Student: The target is an isochorismatase-like domain-containing protein, possibly just one domain of it, and the binder is a nanobody.

The target sequence: MNKGLIVLDVQYGLTSLRDVTVPIAKIQSVITIFEKMNWPIVFTKHLDQVNEESSLYYEKSANLEIVVDTGEHPILEKSKPSAFSNTELKKWLLDHQIEHVFIVGFNMEYCCLFTAINAEHEGFKVTLIEDAAGTVNTAETYEMKGLDIQDFIGSILNWSGCIEVLYMNEFKEQYT

The starting nanobody: EVQLVESGGGLVQAGGSLRLSCVASGILEIDKFHAWYRQPPGNERDWVATIFSDLTPYADSVKGRFTVSRDNAKNTLYLQMNSLEPEDTATYYCWDVKNDIWGQGTLVTVSS

This is the structural model for those sequences.
């Protein structure tokens, strides 16, 4: 099954809001594996075109920079949560004959969630690598005292039976 | 032997400065993905700064006072700490994030 990686929104404007060192380390490890296996990789760059107070507002050019090495891999821009809002994504996936989409990046409960659901709807097999999906948000962000965002979102996706949710070490064991 | 070794800690008065060093040995290269963390006495480790290629985000509590720099010829990462406060008292750790290697730490004590 041909595999492709979508690396969502690993941008300075998100990473400067809180410590996201560990998920970015995991993201870099996944990128390295896909490069060694010669499996296709695409990056997304989120640009908010409306909310001037967003850390990713399109005029805040330094904040928009992707903080991992993108090499020669394509970079697609988007302004909506799902990366499929950029029609070039599906085209790129089909052109590379990708059947199995792997998702890493930020935020797990937002762009990762919406993109994973969209990819499954488009007919792809979908794996979210849970510890390589981070968030800059907290329970306070959502006014939900005691919320563990990653545990909740990972549980919903896993219980769906439609989207595979793995830790990095499970991904390595199962697919490499 | 593959190690990270921090040094430069010590006792300093509030308002003072220290420069910490993190020296990589063996096959480790400092110009890779690295971070500084600190552990106050009796507390969990706190993030200080992360070095991504050309960008270095800092924790809000140290912005404008702490600066990371590198000397690739010496394979050394530096943490320049200025305007030190008693709340900066901690053991400071260098972390090679890519290889998941921590140094032993160096103690910084800031007295009032």

Where is the site?

Tutor: It spans the target's helical and loop residues from Y12 to T32, plus the loop from E65 to D69. Numbering is sequential along each chain, not by an antibody scheme, and swaps are always in the binder. Every structure and binding effect here is a computed estimate, not a measurement.

Student: Evaluate the effect of A35V+T50V+P57T+V97K on affinity.

Tutor: Predicted affinity falls sharply, and the variant has no reliable placement. In the starting design, binder T50 hydrogen-bonds to target T21, A35 grazes it, V97 touches target T21 and A25, and P57 rests on target Y12 and S16. Losing the hydroxyl or putting a charge in valine's place could hurt, but the swaps can't be separated.

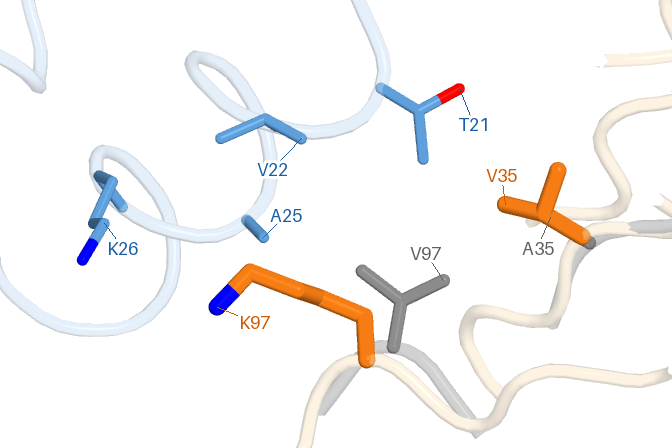
V97K and A35V laid onto the earlier pose near target T21, V22, A25 and K26, with old side chains gray, new ones orange and target residues blue. These views use one predicted model apiece and draw its polar contacts as dashes; only those that persist from model to model count as bonds in the text.

Student: What's S53R+D54R+L55F+K98I likely to do to binding?

Tutor: Likely enhance it, so this becomes the incumbent. Binder L55 touches only target Y12, whereas the larger F55 also reaches T15, I24 and V67. Previously idle positions join in: R53 forms a salt bridge with target D69, and I98 meets target A25. R54, like D54, has no lasting contact. Broader nonpolar coverage and charge pairing plausibly both help, though binder F52 shifts from target I24 and V67 to Q28.

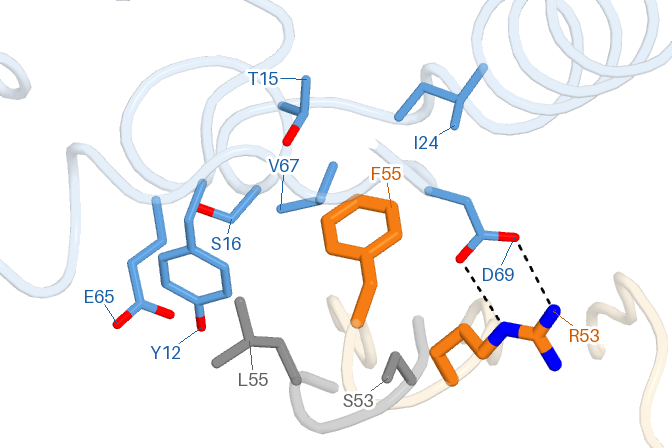
L55F and S53R with target Y12, T15, S16, I24, E65, V67 and D69.

Student: Does F52A+V97E compromise binding relative to the incumbent?

Tutor: Yes, severely, by prediction, and no dependable pose emerges. Alanine removes the ring lying against target Q28, while glutamate brings a charge where valine meets target T21 and A25. Either could be responsible.

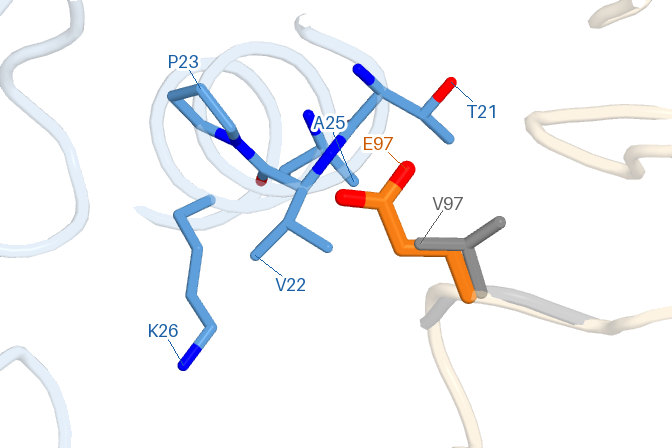
V97E laid onto the earlier pose near target T21, V22, P23, A25 and K26.

Student: Claim: the A35L+F52I+F55L+P57L variant and the incumbent bind about equally. True or false?

Tutor: False; it is predicted to bind far worse, with its position uncertain. All the new residues are nonpolar, so shape may be the issue. Binder 55 gives up its broad ring, 35 grows beside target T21, and the side chains facing target Q28 and S16 change too.

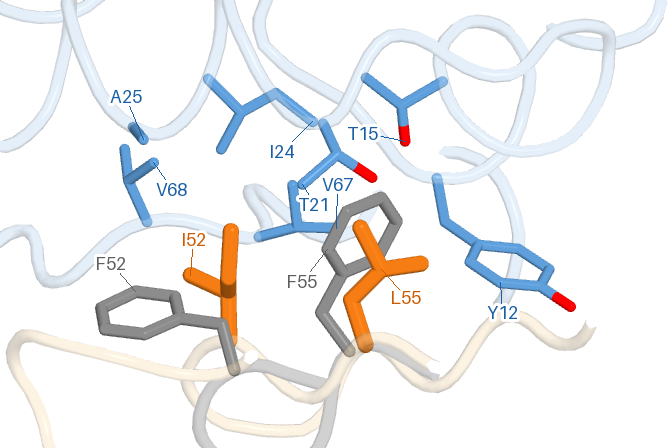
F55L and F52I with target Y12, T15, T21, I24, A25, V67 and V68.

Student: Is F52T+R53W better, worse, or the same as the incumbent?

Tutor: Worse, as modelled. Binder 52 trades its contact with target Q28 for a hydrogen bond to the V67 backbone. W53 lies on target V68 and D69 but cannot keep the salt bridge, and binder F55 slides from target T15 and I24 toward E65. The gains apparently don't cover the losses.

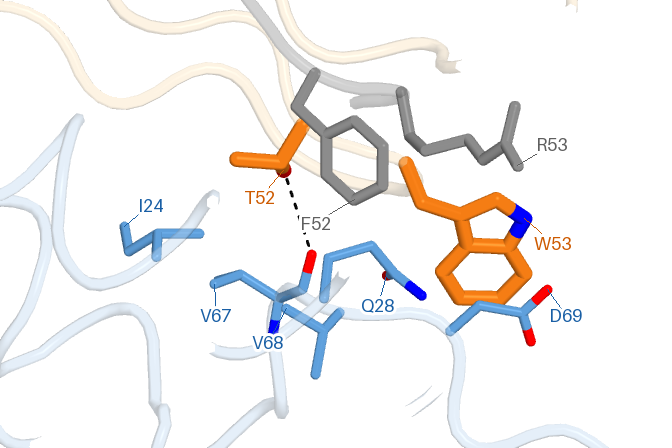
F52T and R53W with target I24, Q28, V67, V68 and D69.

Student: Which direction does binding move with F33L+T50R+F55Y+P57K?

Tutor: Steeply downward in the prediction, with no convincing pose. The incumbent's F33 covers target T21, I24 and A25, and these swaps alter it along with another important-looking ring, F55. Long cations also replace compact residues against target T21 and S16, which may crowd the interface.

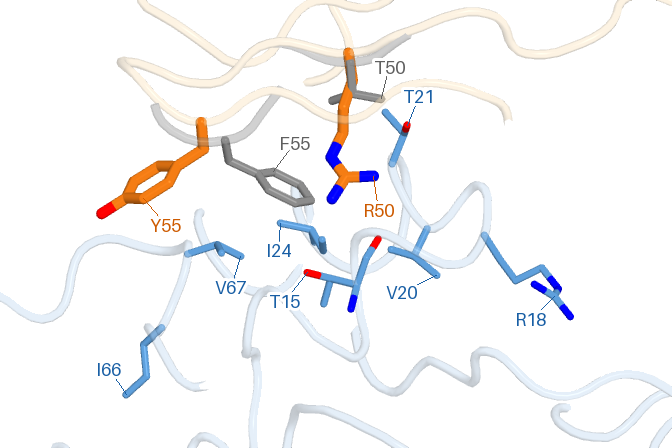
F55Y and T50R laid onto the earlier pose near target T15, R18, V20, T21, I24, I66 and V67.

Student: Evaluate the effect of F33S+T50E+P57F+V97L on affinity.

Tutor: Computed affinity drops greatly, and the variant finds no settled position. Binder 33, 50 and 97 all contact target T21, so its surroundings lose a ring and gain a charge and a longer branch. A ring also replaces proline at target S16. No single cause stands out.

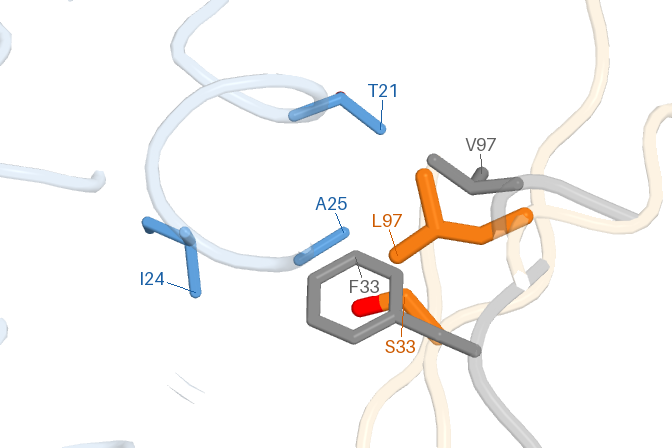
V97L and F33S laid onto the earlier pose near target T21, I24 and A25.

Student: What's I98R likely to do to binding?

Tutor: Likely diminish it. Isoleucine sits against target A25, while arginine holds no steady contact, just like the original lysine. Alanine's methyl group presumably suits a nonpolar partner better than a flexible, charged one.

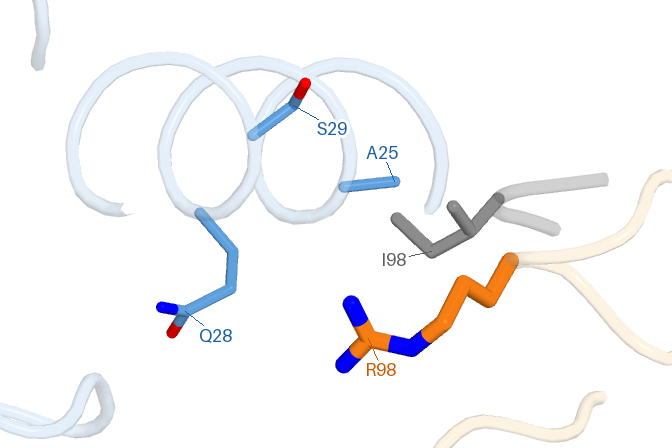
I98R with target A25, Q28 and S29.

Student: Does F55D compromise binding relative to the incumbent?

Tutor: Yes, the predicted loss is large, and this lone swap leaves no trustworthy pose. The ring spans target Y12, T15, I24 and V67. Aspartate is probably too short to cover that largely nonpolar patch, and its charge is costly to bury.

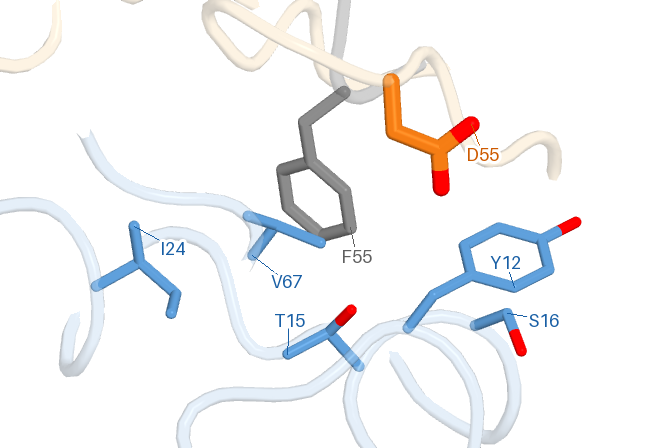
F55D with target Y12, T15, S16, I24 and V67.

Student: Claim: the F52V variant and the incumbent bind about equally. True or false?

Tutor: False; it is predicted to bind better and becomes the incumbent. Binder 52 moves from target Q28 to V67. Neighboring R53 gives up its D69 salt bridge but hydrogen-bonds to the target's V67 backbone and touches V68, while binder F55 exchanges target T15 and I24 for E65. Valine may let CDR2 settle against this loop. Alanine, isoleucine and threonine appear here only alongside other swaps, so their own merits are unknown.

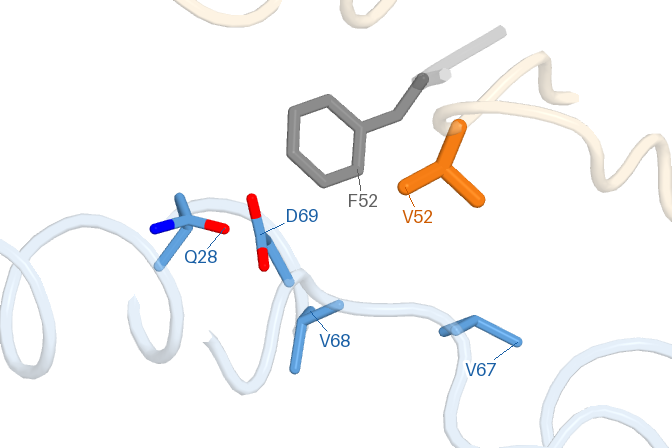
F52V with target Q28, V67, V68 and D69.

Student: Is F33M+P57K+W95Q+V97L better, worse, or the same as the incumbent?

Tutor: Far worse by prediction, with no clear docking position. Binder F33, W95 and V97 all meet target T21, with W95 also covering V22, and P57 meets target Y12 and S16. Replacing both rings with flexible chains may undo that fit, though the other swaps could contribute.

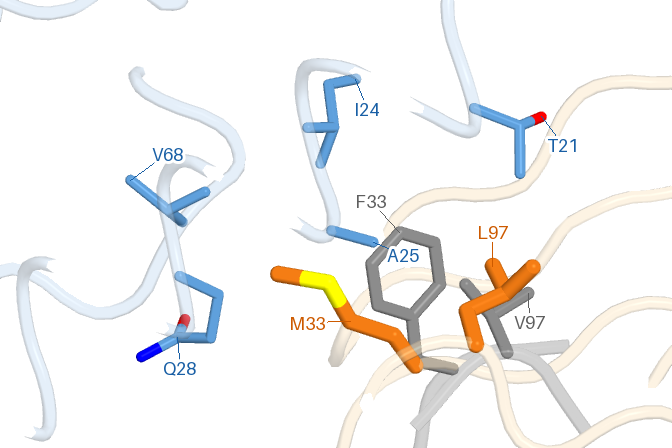
F33M and V97L with target T21, I24, A25, Q28 and V68.

Student: Which direction does binding move with A35N?

Tutor: Sharply downward, as computed. Alanine only brushes target T21, whereas asparagine presses against it. Binder F33 loses target T21 and I24, and T50 loses its packing against T21, even as CDR3 gains contacts with target V22 and A25. The larger, polar side chain seems to displace its neighbors, so a light contact needn't mean spare room.

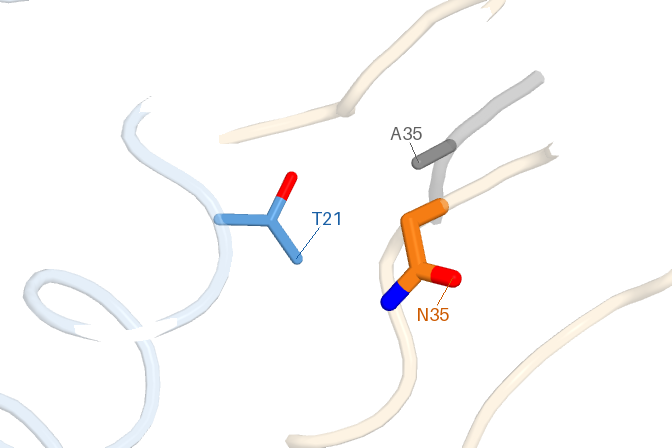
A35N with target T21.

Student: Evaluate the effect of F33Y+T50V+P57A+Y58Q on affinity.

Tutor: Predicted affinity decreases greatly. Binder V50 cannot make threonine's hydrogen bond and scarcely reaches target T21. Y33 leaves target T21 and A25, lying on I24 and V67. A57 keeps only target S16, and Q58 loses tyrosine's faint touch there. Binder R53 also releases the target loop, and binder D31 nears the like-charged target D69. The weakened hold on T21 is one plausible cause among several.

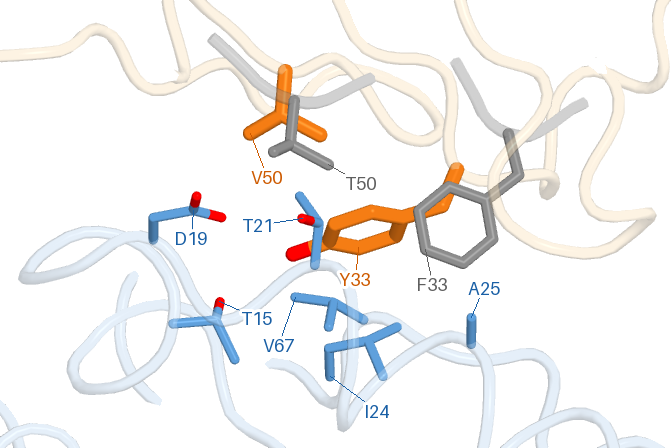
F33Y and T50V with target T15, D19, T21, I24, A25 and V67.

Student: What's F33V+P57S likely to do to binding?

Tutor: Likely enhance it, making this the incumbent. Both positions touch less: V33 keeps only target A25, and S57 only target S16. However, binder V52 gains target I24, V97 regains A25, and the T56 backbone hydrogen-bonds to target Y12. The smaller residues may allow closer seating, but the previous variant has that hydrogen bond too, so the contacts don't fully explain the gain.

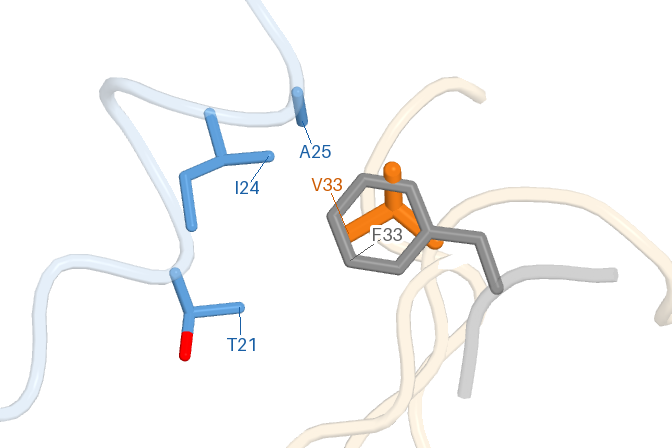
F33V with target T21, I24 and A25.

Student: Does E29V+I30D+V97A+D100E compromise binding relative to the incumbent?

Tutor: No, it's a predicted improvement and the new incumbent. Binder D100 has no steady partner, but the longer E100 forms a salt bridge with target K26. A97 only skims target T21 and A25, where valine makes fuller contact, while binder W95 regains target T21 and V33 picks up I24. Binder 29 and 30 make no stable contact before or after. The salt bridge is an appealing explanation, but no variant isolates it.

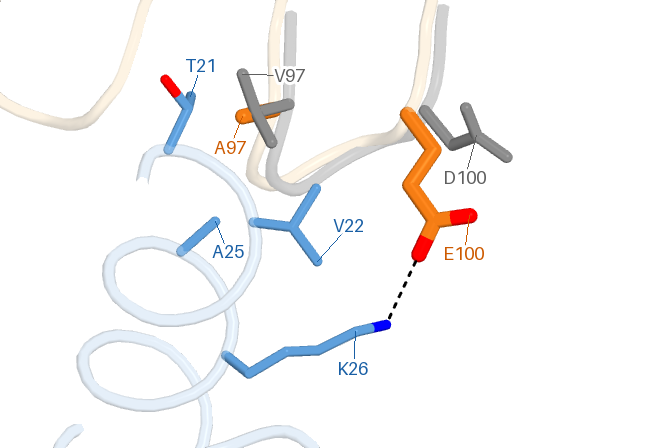
V97A and D100E with target T21, V22, A25 and K26.

Student: Which design is best overall?

Tutor: That last one, predicted to bind far better than the start, with a confidently modelled interface. It carries E29V+I30D+F33V+F52V+S53R+D54R+L55F+P57S+V97A+K98I+D100E.

Its sequence: EVQLVESGGGLVQAGGSLRLSCVASGILVDDKVHAWYRQPPGNERDWVATIVRRFTSYADSVKGRFTVSRDNAKNTLYLQMNSLEPEDTATYYCWDAINEIWGQGTLVTVSS

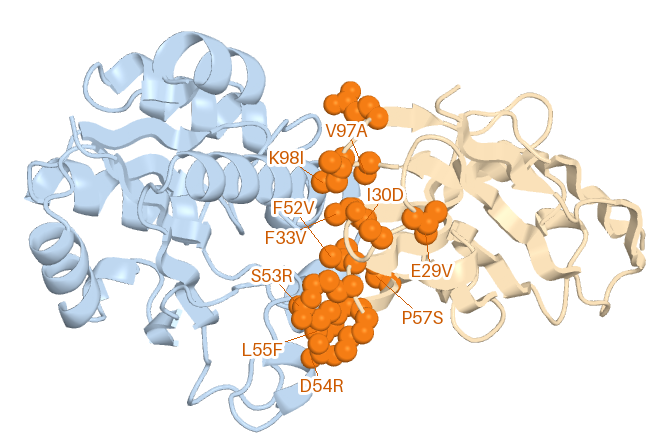
The whole final complex, with the target pale blue, the binder pale orange and side chains that differ from the start as orange spheres.

Student: So what does this target want from a binder?

Tutor: The predictions favor a close fit around target T21, with binder T50 supplying a hydrogen bond, W95 covering T21 and V22, and 35 staying small. Framework Y37 hydrogen-bonds to target D19, and W47 lies on R18 and D19.

They favor nonpolar side chains nearby: F55 on target Y12 and V67, V52 on I24 and V67, V33 on I24 and A25, and I98 on A25 and Q28. Small residues are accommodated at binder 57 and 97.

Around the edge, binder R53 hydrogen-bonds to the target's I66 and V67 backbone, the T56 backbone bonds to target Y12, and R54 and E100 pair with target E65 and K26, though their separate contributions are untested.

The clearest things to avoid are aspartate at binder 55, arginine at 98 and asparagine at 35. Replacing T50 or W95, or enlarging 57 or 97, also looks unfavorable, but that evidence comes only from combined swaps.